The target is a STAS/SEC14 domain-containing protein from candidate phyla bacteria, possibly a single domain of it: MPGSSVITYKGKRIVFNDFADATTEEIIATIKQAEELIRTQPPESVYIITDTSGNSMYNKEVAAAFKEFVAGNKPYVKMSVVIGLDRIKKVLYDAVILFSKRKNLITMNTLEEAKEFLAKQP

The starting binder is a nanobody, numbered sequentially along its chain: QVQLVESGGGLVQAGDSLRLSCAASGLIFSDYFMGWFRQAPGREREFVASIITTDYAQYGTDSVKGRFAISRDNAKNTMYLQMNSLKPEDTAVYYCAAFGLRGFINLELYWGQGTQVTVSS

Predicted structure:
């Protein structure tokens, strides 16, 4: 079910953004929820997991919303993990991340891997 | 309507070279990253190469690296894959892909129809 929430895993507060199989309206609503959870926190303090499972369609409205969402969250993010990418999209996503020289964004295969990774961060 | 059209495939002998082209329309070509994937019968589609800018390319395996060269000509809305020293294991349908991060989280991705490359021993 799409939505943004806080989970606590091994003492780490993680903002979990669930976009799995989300419609355009659900994505936009989840973005608004996530902004409230993220942008009220100290700079460079927020751990995020974003689940993109099942979302394969190009949508200009969604793309524009995500662009603004990411730009506005950037000062708050300490580490972000994207999950739910199929194998092909993961390769392409990782290439773009490497090109952009982003060090606080990675991709992983599963929610459990993402939670374990974030629990080990300082 | 975005269209990606591959060409340049064919039947060749081991050791030969081929140059694949991918002509793009319906998009602002310079706004997109480009890539090549391939799929052999009974196997999953695998990454071959991507080109982010004219000077920034990535390759899938060490076997491809050094034999294949990806390039792009933004003025012609065309991407290329130069394939040298072809081996029977390179036999596959080769697909052009255009991709980008519009909104960072949602990967925009378009595919071509594919072009067959067959390398006989």
């Amino acid at each position: 079910m799409p939505g943004s929430s806080v989970i606590t895993y091994k003492g780490k507060r993680i903002v979990f953004n669930d976009f799995a199989d989300a419609t355009t309206e659900e994505i936009i609503a989840t973005i608004k929820q996530a902004e409230e959870l993220i942008r009220t926190q100290p700079p460079e303090s927020v751990y995020i997991i974003t689940d993109t499972s099942g979302n394969s369609m190009y949508n200009k409205e969604v793309a524009a919303a995500f662009k603004e969402f990411v730009a506005g969250n950037k000062p708050y993010v300490k580490m972000s993990v994207v999950i739910g990418l199929d194998r092909i999209k993961k390769v392409l996503y990782d290439a773009v991340i490497l090109f952009s020289k982003r060090k606080n964004l990675i991709t992983m295969n599963t929610l459990e891997e993402a939670k374990e990774f974030l629990a080990k961060q300082p | 309507q975005v269209q990606l059209v591959e060409s340049g495939g064919g039947l060749v002998q081991a050791g030969d070279s081929l140059r694949l082209s991918c002509a793009a329309s319906g998009l602002i070509f310079s706004d997109y990253f480009m890539g090549w994937f391939r799929q052999a019968p009974g196997r999953e589609r695998e990454f071959v190469a991507s080109i982010i800018t004219t000077d920034y390319a990535q390759y899938g395996t060490d076997s491809v690296k050094g034999r294949f060269a990806i390039s792009r000509d933004n003025a012609k809305n065309t991407m290329y894959l130069q394939m040298n020293s072809l081996k029977p294991e390179d036999t596959a349908v080769y697909y052009c892909a255009a991709f980008g991060l519009r909104g960072f989280i949602n990967l925009e991705l378009y595919w071509g129809q594919g072009t067959q490359v067959t390398v006989s021993s």

The site is largely helical and hydrophobic. One target stretch, from R87 to F99, faces the nanobody's framework and all three CDR loops, while CDR3 also reaches the target's Y58, F66 and F69. Nothing here is measured: structures and binding effects alike are computational predictions.

The first candidate changes F to L at position 99, where the binder's CDR3 rests on target L92 and V96. Predicted binding is down against the running best, the starting design. No reliable pose emerges. Leucine is hydrophobic too, so the loss may reflect the missing flat ring.

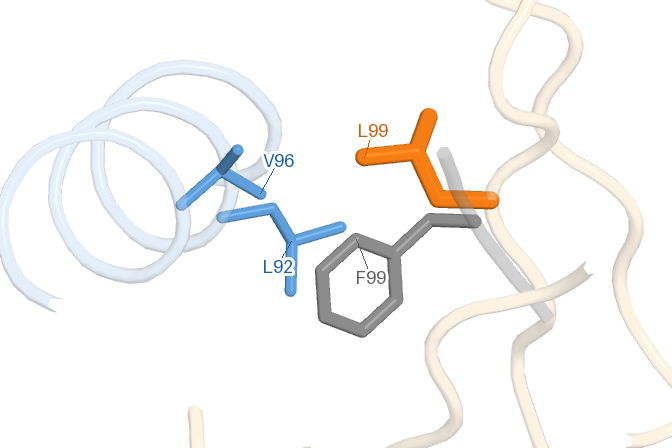
F to L at binder position 99, laid onto the earlier pose, with the old side chain gray, the new one orange and target L92 and V96 blue. These views use one predicted model apiece and draw its polar contacts as dashes; only those that persist from model to model count as bonds in the text.

Carrying F to I at position 99, the same contact with target L92 and V96, the binder is predicted to bind worse than the running best. Its placement is uncertain. Branching the side chain differently apparently does not make up for the ring.

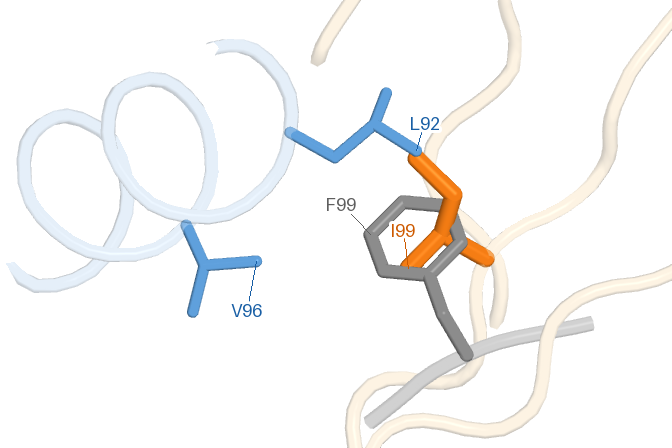
F to I at binder position 99, with target L92 and V96.

The next candidate combines Y to W at position 56, N to L at 106 and L to D at 107. The original residues touch target F99, F66, and K89 with L92, respectively. The set is expected to weaken the complex, and it yields no dependable pose. Placing a charge beside target L92 could be costly, but no mutation can be blamed individually.

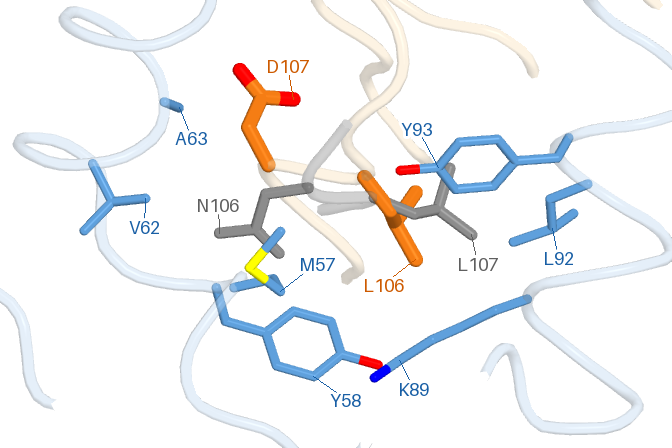
N to L at binder position 106 and L to D at 107, with target M57, Y58, K89, L92 and neighbors.

I to N at position 105 alters a CDR3 residue nestled among target F19, T50, F66 and F69. Modelled binding falls relative to the running best. The binder has no well-defined position, plausibly because an amide gives up water without finding good partners in this aromatic pocket.

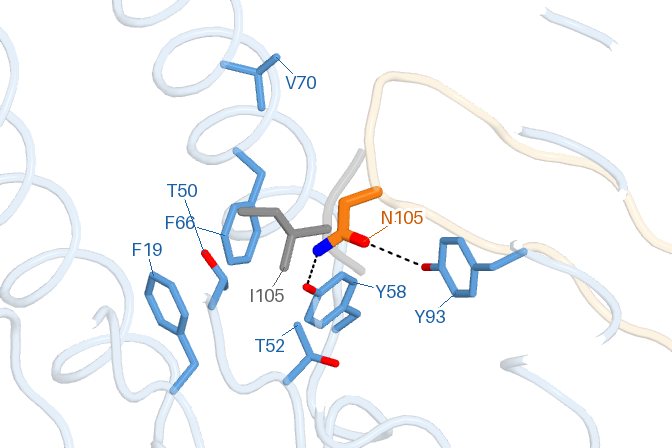
I to N at binder position 105, with target F19, T50, F66 and neighbors.

With Q to K at position 58, a CDR2 contact with target A95, the binder is predicted to bind much like the running best. The lysine only grazes target D94, while binder Y56 picks up target L98. The opposite charges seem to bring no net benefit, and the mutation is not kept.

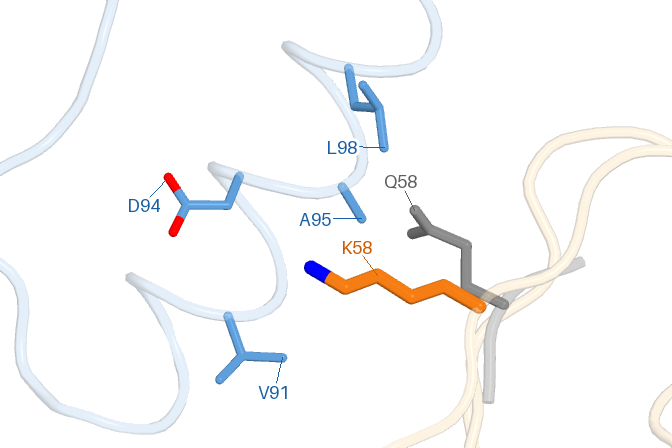
Q to K at binder position 58, with target V91, D94, A95 and L98.

Q to Y at position 58 replaces the same glutamine over target A95. It is expected to strengthen the complex, and this candidate becomes the running best. The tyrosine covers both A95 and L98 of the target, suggesting that this spot rewards nonpolar surface. Farther away, binder F104 trades target R102 for Y93, and binder N106 gains a hydrogen bond to the backbone of target M57.

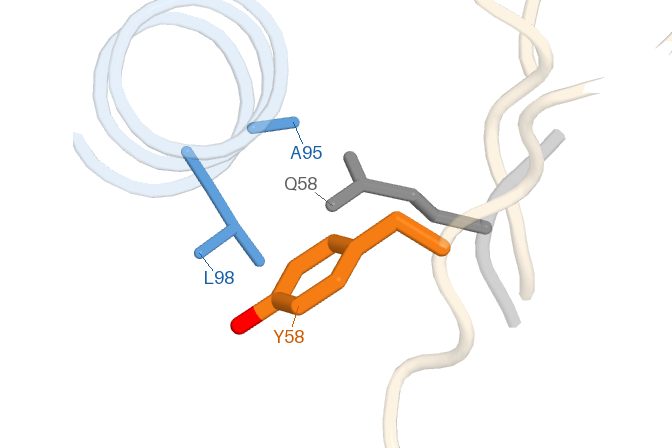
Q to Y at binder position 58, with target A95 and L98.

Y to K at position 56 changes a CDR2 ring that now lies against target L98 and F99. Predicted binding drops sharply against the running best. No convincing pose is found. A flexible, charged chain is probably a poor cover for these hydrophobic residues.

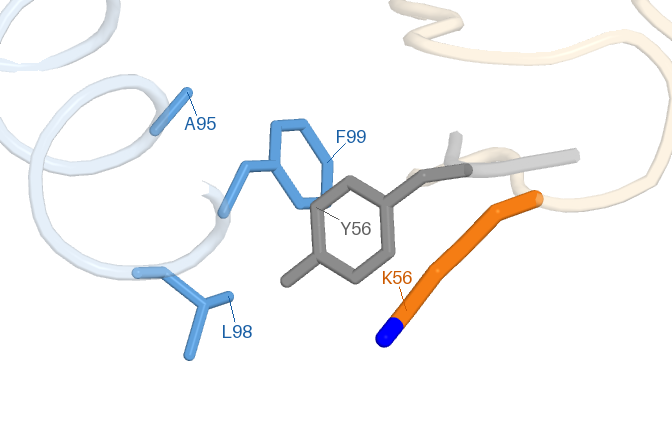
Y to K at binder position 56, with target A95, L98 and F99.

Carrying A to T at position 57, a CDR2 residue without lasting target contact, the binder is predicted to bind worse than the running best. Threonine makes no lasting contact either, so the interface does not explain the loss.

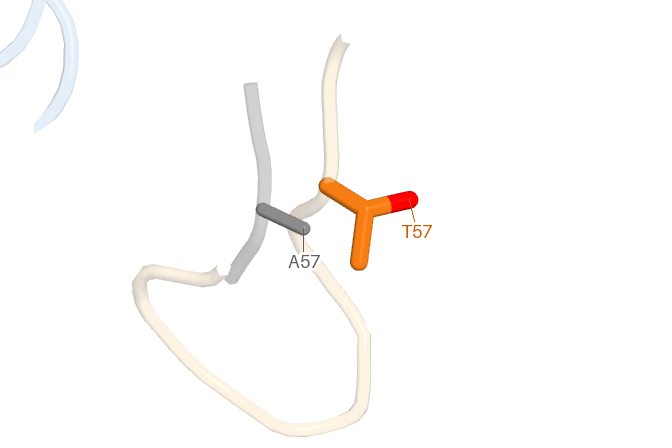
A to T at binder position 57, with no target residue close enough to draw.

F to I at position 104 replaces a CDR3 ring lodged among target F66, V70, Y93 and L105. The complex is expected to weaken greatly, and its geometry becomes uncertain. The smaller, branched isoleucine likely cannot span the space that the ring fills.

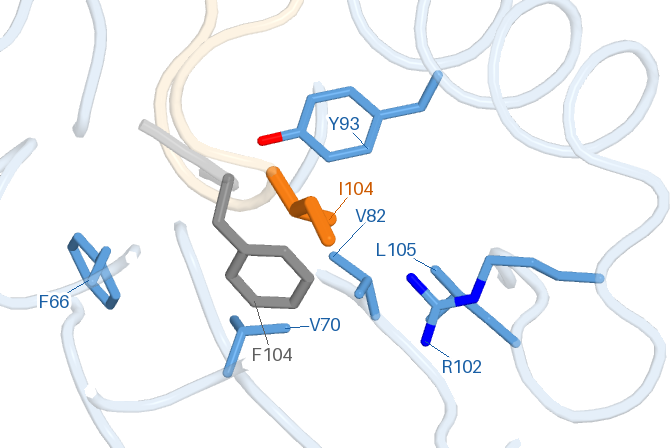
F to I at binder position 104, with target F66, V70, Y93, L105 and neighbors.

N to G at position 106 removes a side chain from CDR3, where the asparagine hydrogen-bonds to the backbone of target M57 and N59 and touches Y58, V62 and F66. Computed binding is down against the running best. Binder G106 and I105 now make backbone hydrogen bonds to target Y93. These apparently fail to repay the lost contacts, and glycine may also loosen the loop.

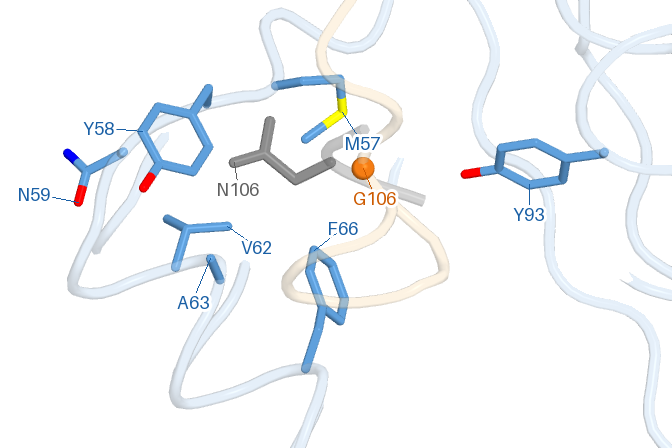
N to G at binder position 106, with target M57, Y58, N59, V62, F66 and neighbors.

With I to R at position 105, where the isoleucine now meets target F19, T52 and F66, the binder is predicted to bind far worse than the running best. It settles into no trustworthy pose. As with asparagine, polarity seems unwelcome in this pocket, and arginine adds both length and charge.

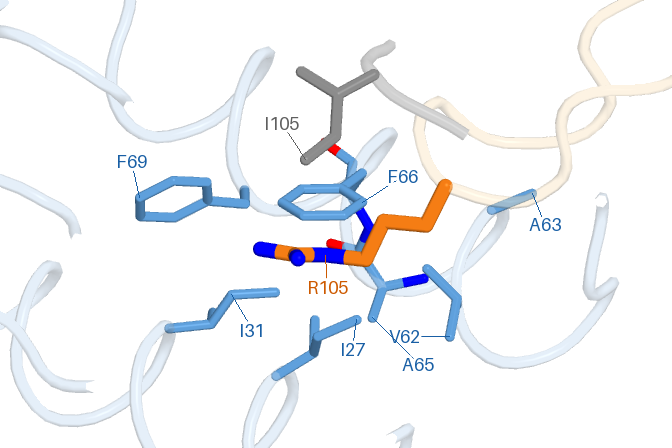
I to R at binder position 105, laid onto the earlier pose, with target V62, F66, F69 and neighbors.

Another candidate joins R to K at position 102, I to L at 105 and E to T at 108, all in CDR3. The arginine brushes target Y58, A63 and K67, the isoleucine meets F19, T52 and F66, and the glutamate rests on Y58. Together the mutations are expected to weaken the complex. The lysine holds no steady contact, the leucine retains only target F66, and the threonine stays on target Y58. Nearby contacts shift, and binder N106 loses its bond to target M57. Poorer filling of the pocket is one possible cause, though the mutations are not separated.

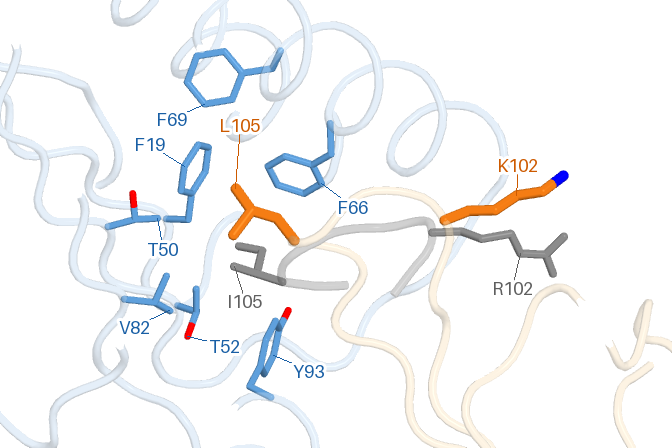
I to L at binder position 105 and R to K at 102, with target F19, T52, F66 and neighbors.

F to S at position 99 changes the binder ring that sits on target L92 in the running best. Predicted binding falls steeply, and no clear pose remains. Serine lacks both the ring and the hydrophobic bulk, which may be why its penalty is larger than those seen with leucine and isoleucine.

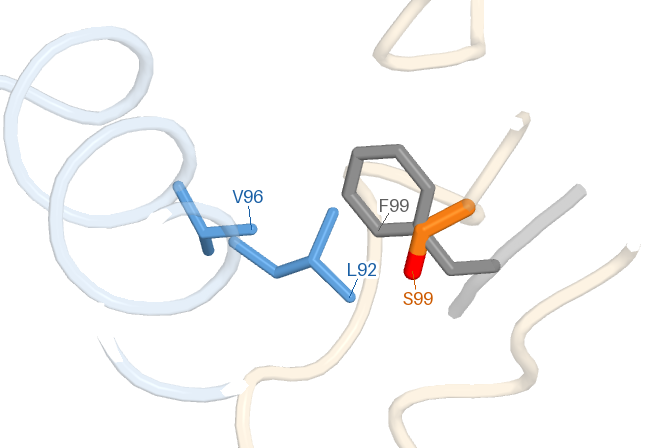
F to S at binder position 99, with target L92 and V96.

The next candidate carries Y to L at position 58, F to Y at 99 and N to I at 106. The outgoing tyrosine covers target A95 and L98, the phenylalanine touches L92, and the asparagine bonds to the M57 and N59 backbone beside Y58, V62 and F66. This binder is predicted to bind better than the running best and takes its place. Binder L58 keeps both contacts, Y99 reaches target L92 and V96, and I106 lies against target Y58 and F66 without the hydrogen bonds. Binder F104 exchanges target Y93 for S100, and I105 loses target T52. Hydrophobic packing may outweigh the lost bonds, but the credit belongs to the set.

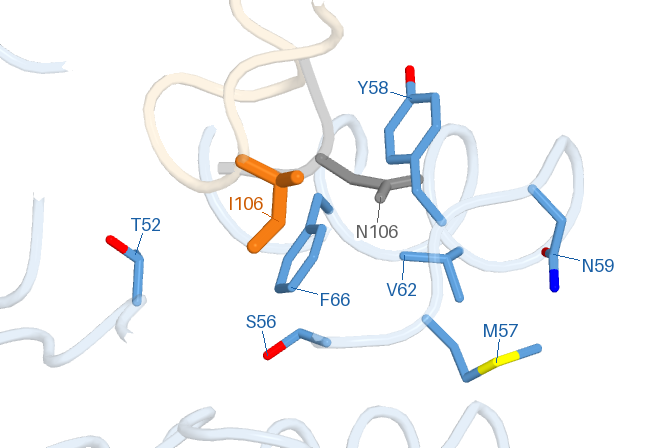
N to I at binder position 106, with target M57, Y58, N59, V62, F66 and neighbors.

F to I at position 33 alters the CDR1 contact with target V96 and F99. It is expected to weaken the complex considerably. Isoleucine keeps target V96 but loses F99, while CDR3 rearranges around target Y93: binder I105 gains a backbone hydrogen bond to it, L107 gains contact and L101 loses it. The ring's reach to target F99 probably matters more than these adjustments.

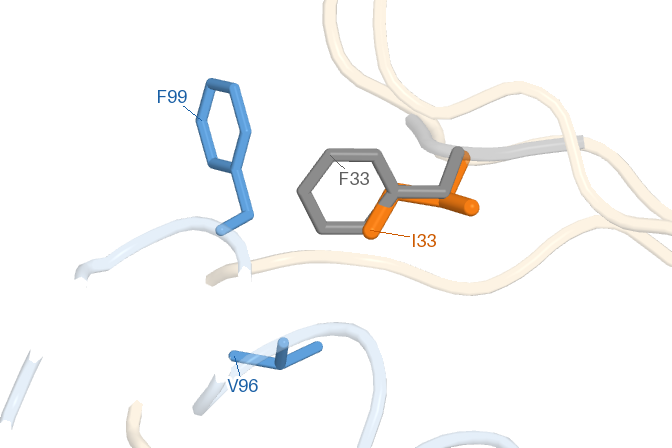
F to I at binder position 33, with target V96 and F99.

G to N at position 100 adds a side chain at a CDR3 position with no persistent target contact. Modelled binding is up, making this the running best. The asparagine has no persistent contact either, although the backbone hydrogen bond to target Y93 passes from binder F104 to I105. That bond to I105 also appears in poorer candidates, so it does not explain the gain. Replacing glycine may instead steady the loop.

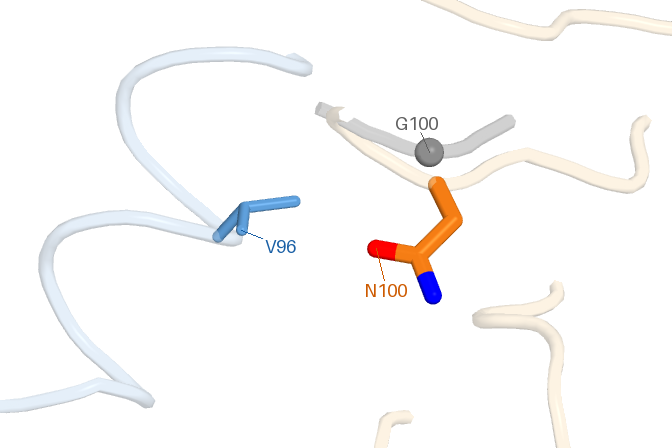
G to N at binder position 100, with target V96.

Carrying A to T at position 57, where the alanine still has no steady hold on the target, this newer binder is predicted to bind like the running best. Threonine again finds no stable partner and is not kept. The mutation helps in neither background, and the contacts do not show why it costs something in only one.

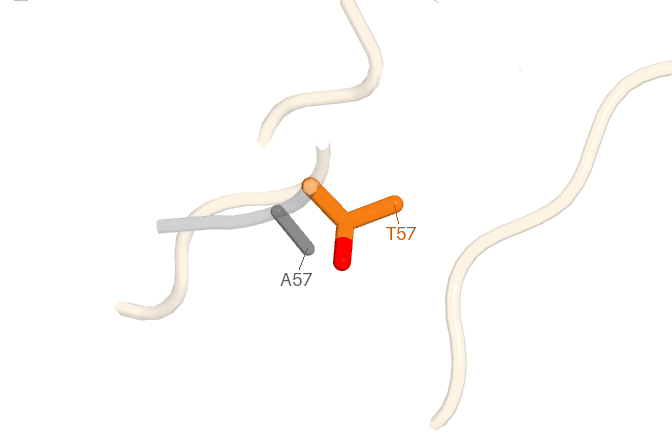
A to T at binder position 57, with no target residue near enough to show.

The best design overall carries Q to L at position 58, F to Y at 99, G to N at 100 and N to I at 106. It is predicted to bind far better than the start, with a confidently modelled interface: QVQLVESGGGLVQAGDSLRLSCAASGLIFSDYFMGWFRQAPGREREFVASIITTDYALYGTDSVKGRFAISRDNAKNTMYLQMNSLKPEDTAVYYCAAYNLRGFIILELYWGQGTQVTVSS

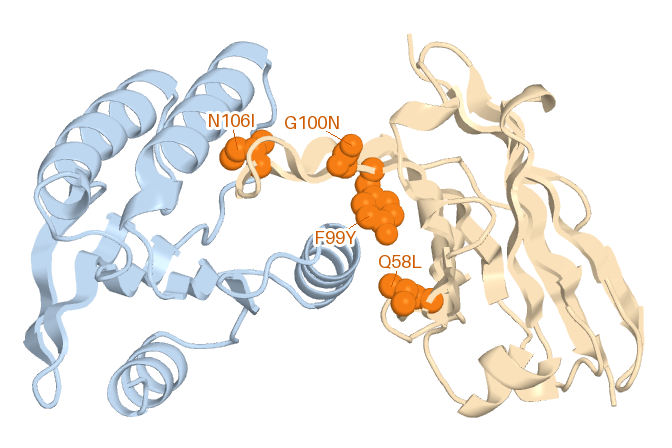
The final complex, with the target pale blue, the binder pale orange and side chains that differ from the start as orange spheres.

The predictions favor broad hydrophobic coverage of the target helix running from I88 to F99. Aromatic rings suit binder positions 33 and 56, against target V96, L98 and F99, and position 99, against target L92 and V96. Position 58 suits tyrosine or, in combination, leucine over target A95 and L98. Binder F37, R45, F47, L109 and W111 cover the helix's earlier turns, and E44 forms a salt bridge with target R87, though none of these is varied.

In CDR3, the predictions favor phenylalanine at 104 and isoleucine at 105, which finishes against target F66, F69 and V70. Position 106 appears to need a side chain beside target Y58, V62 and F66, with isoleucine serving in the best combination, and asparagine is preferred to glycine at 100. The changes to avoid are polar or charged residues at 105, lysine at 56, glycine at 106, and smaller nonaromatic replacements for the rings at 33, 99 and 104, even hydrophobic ones.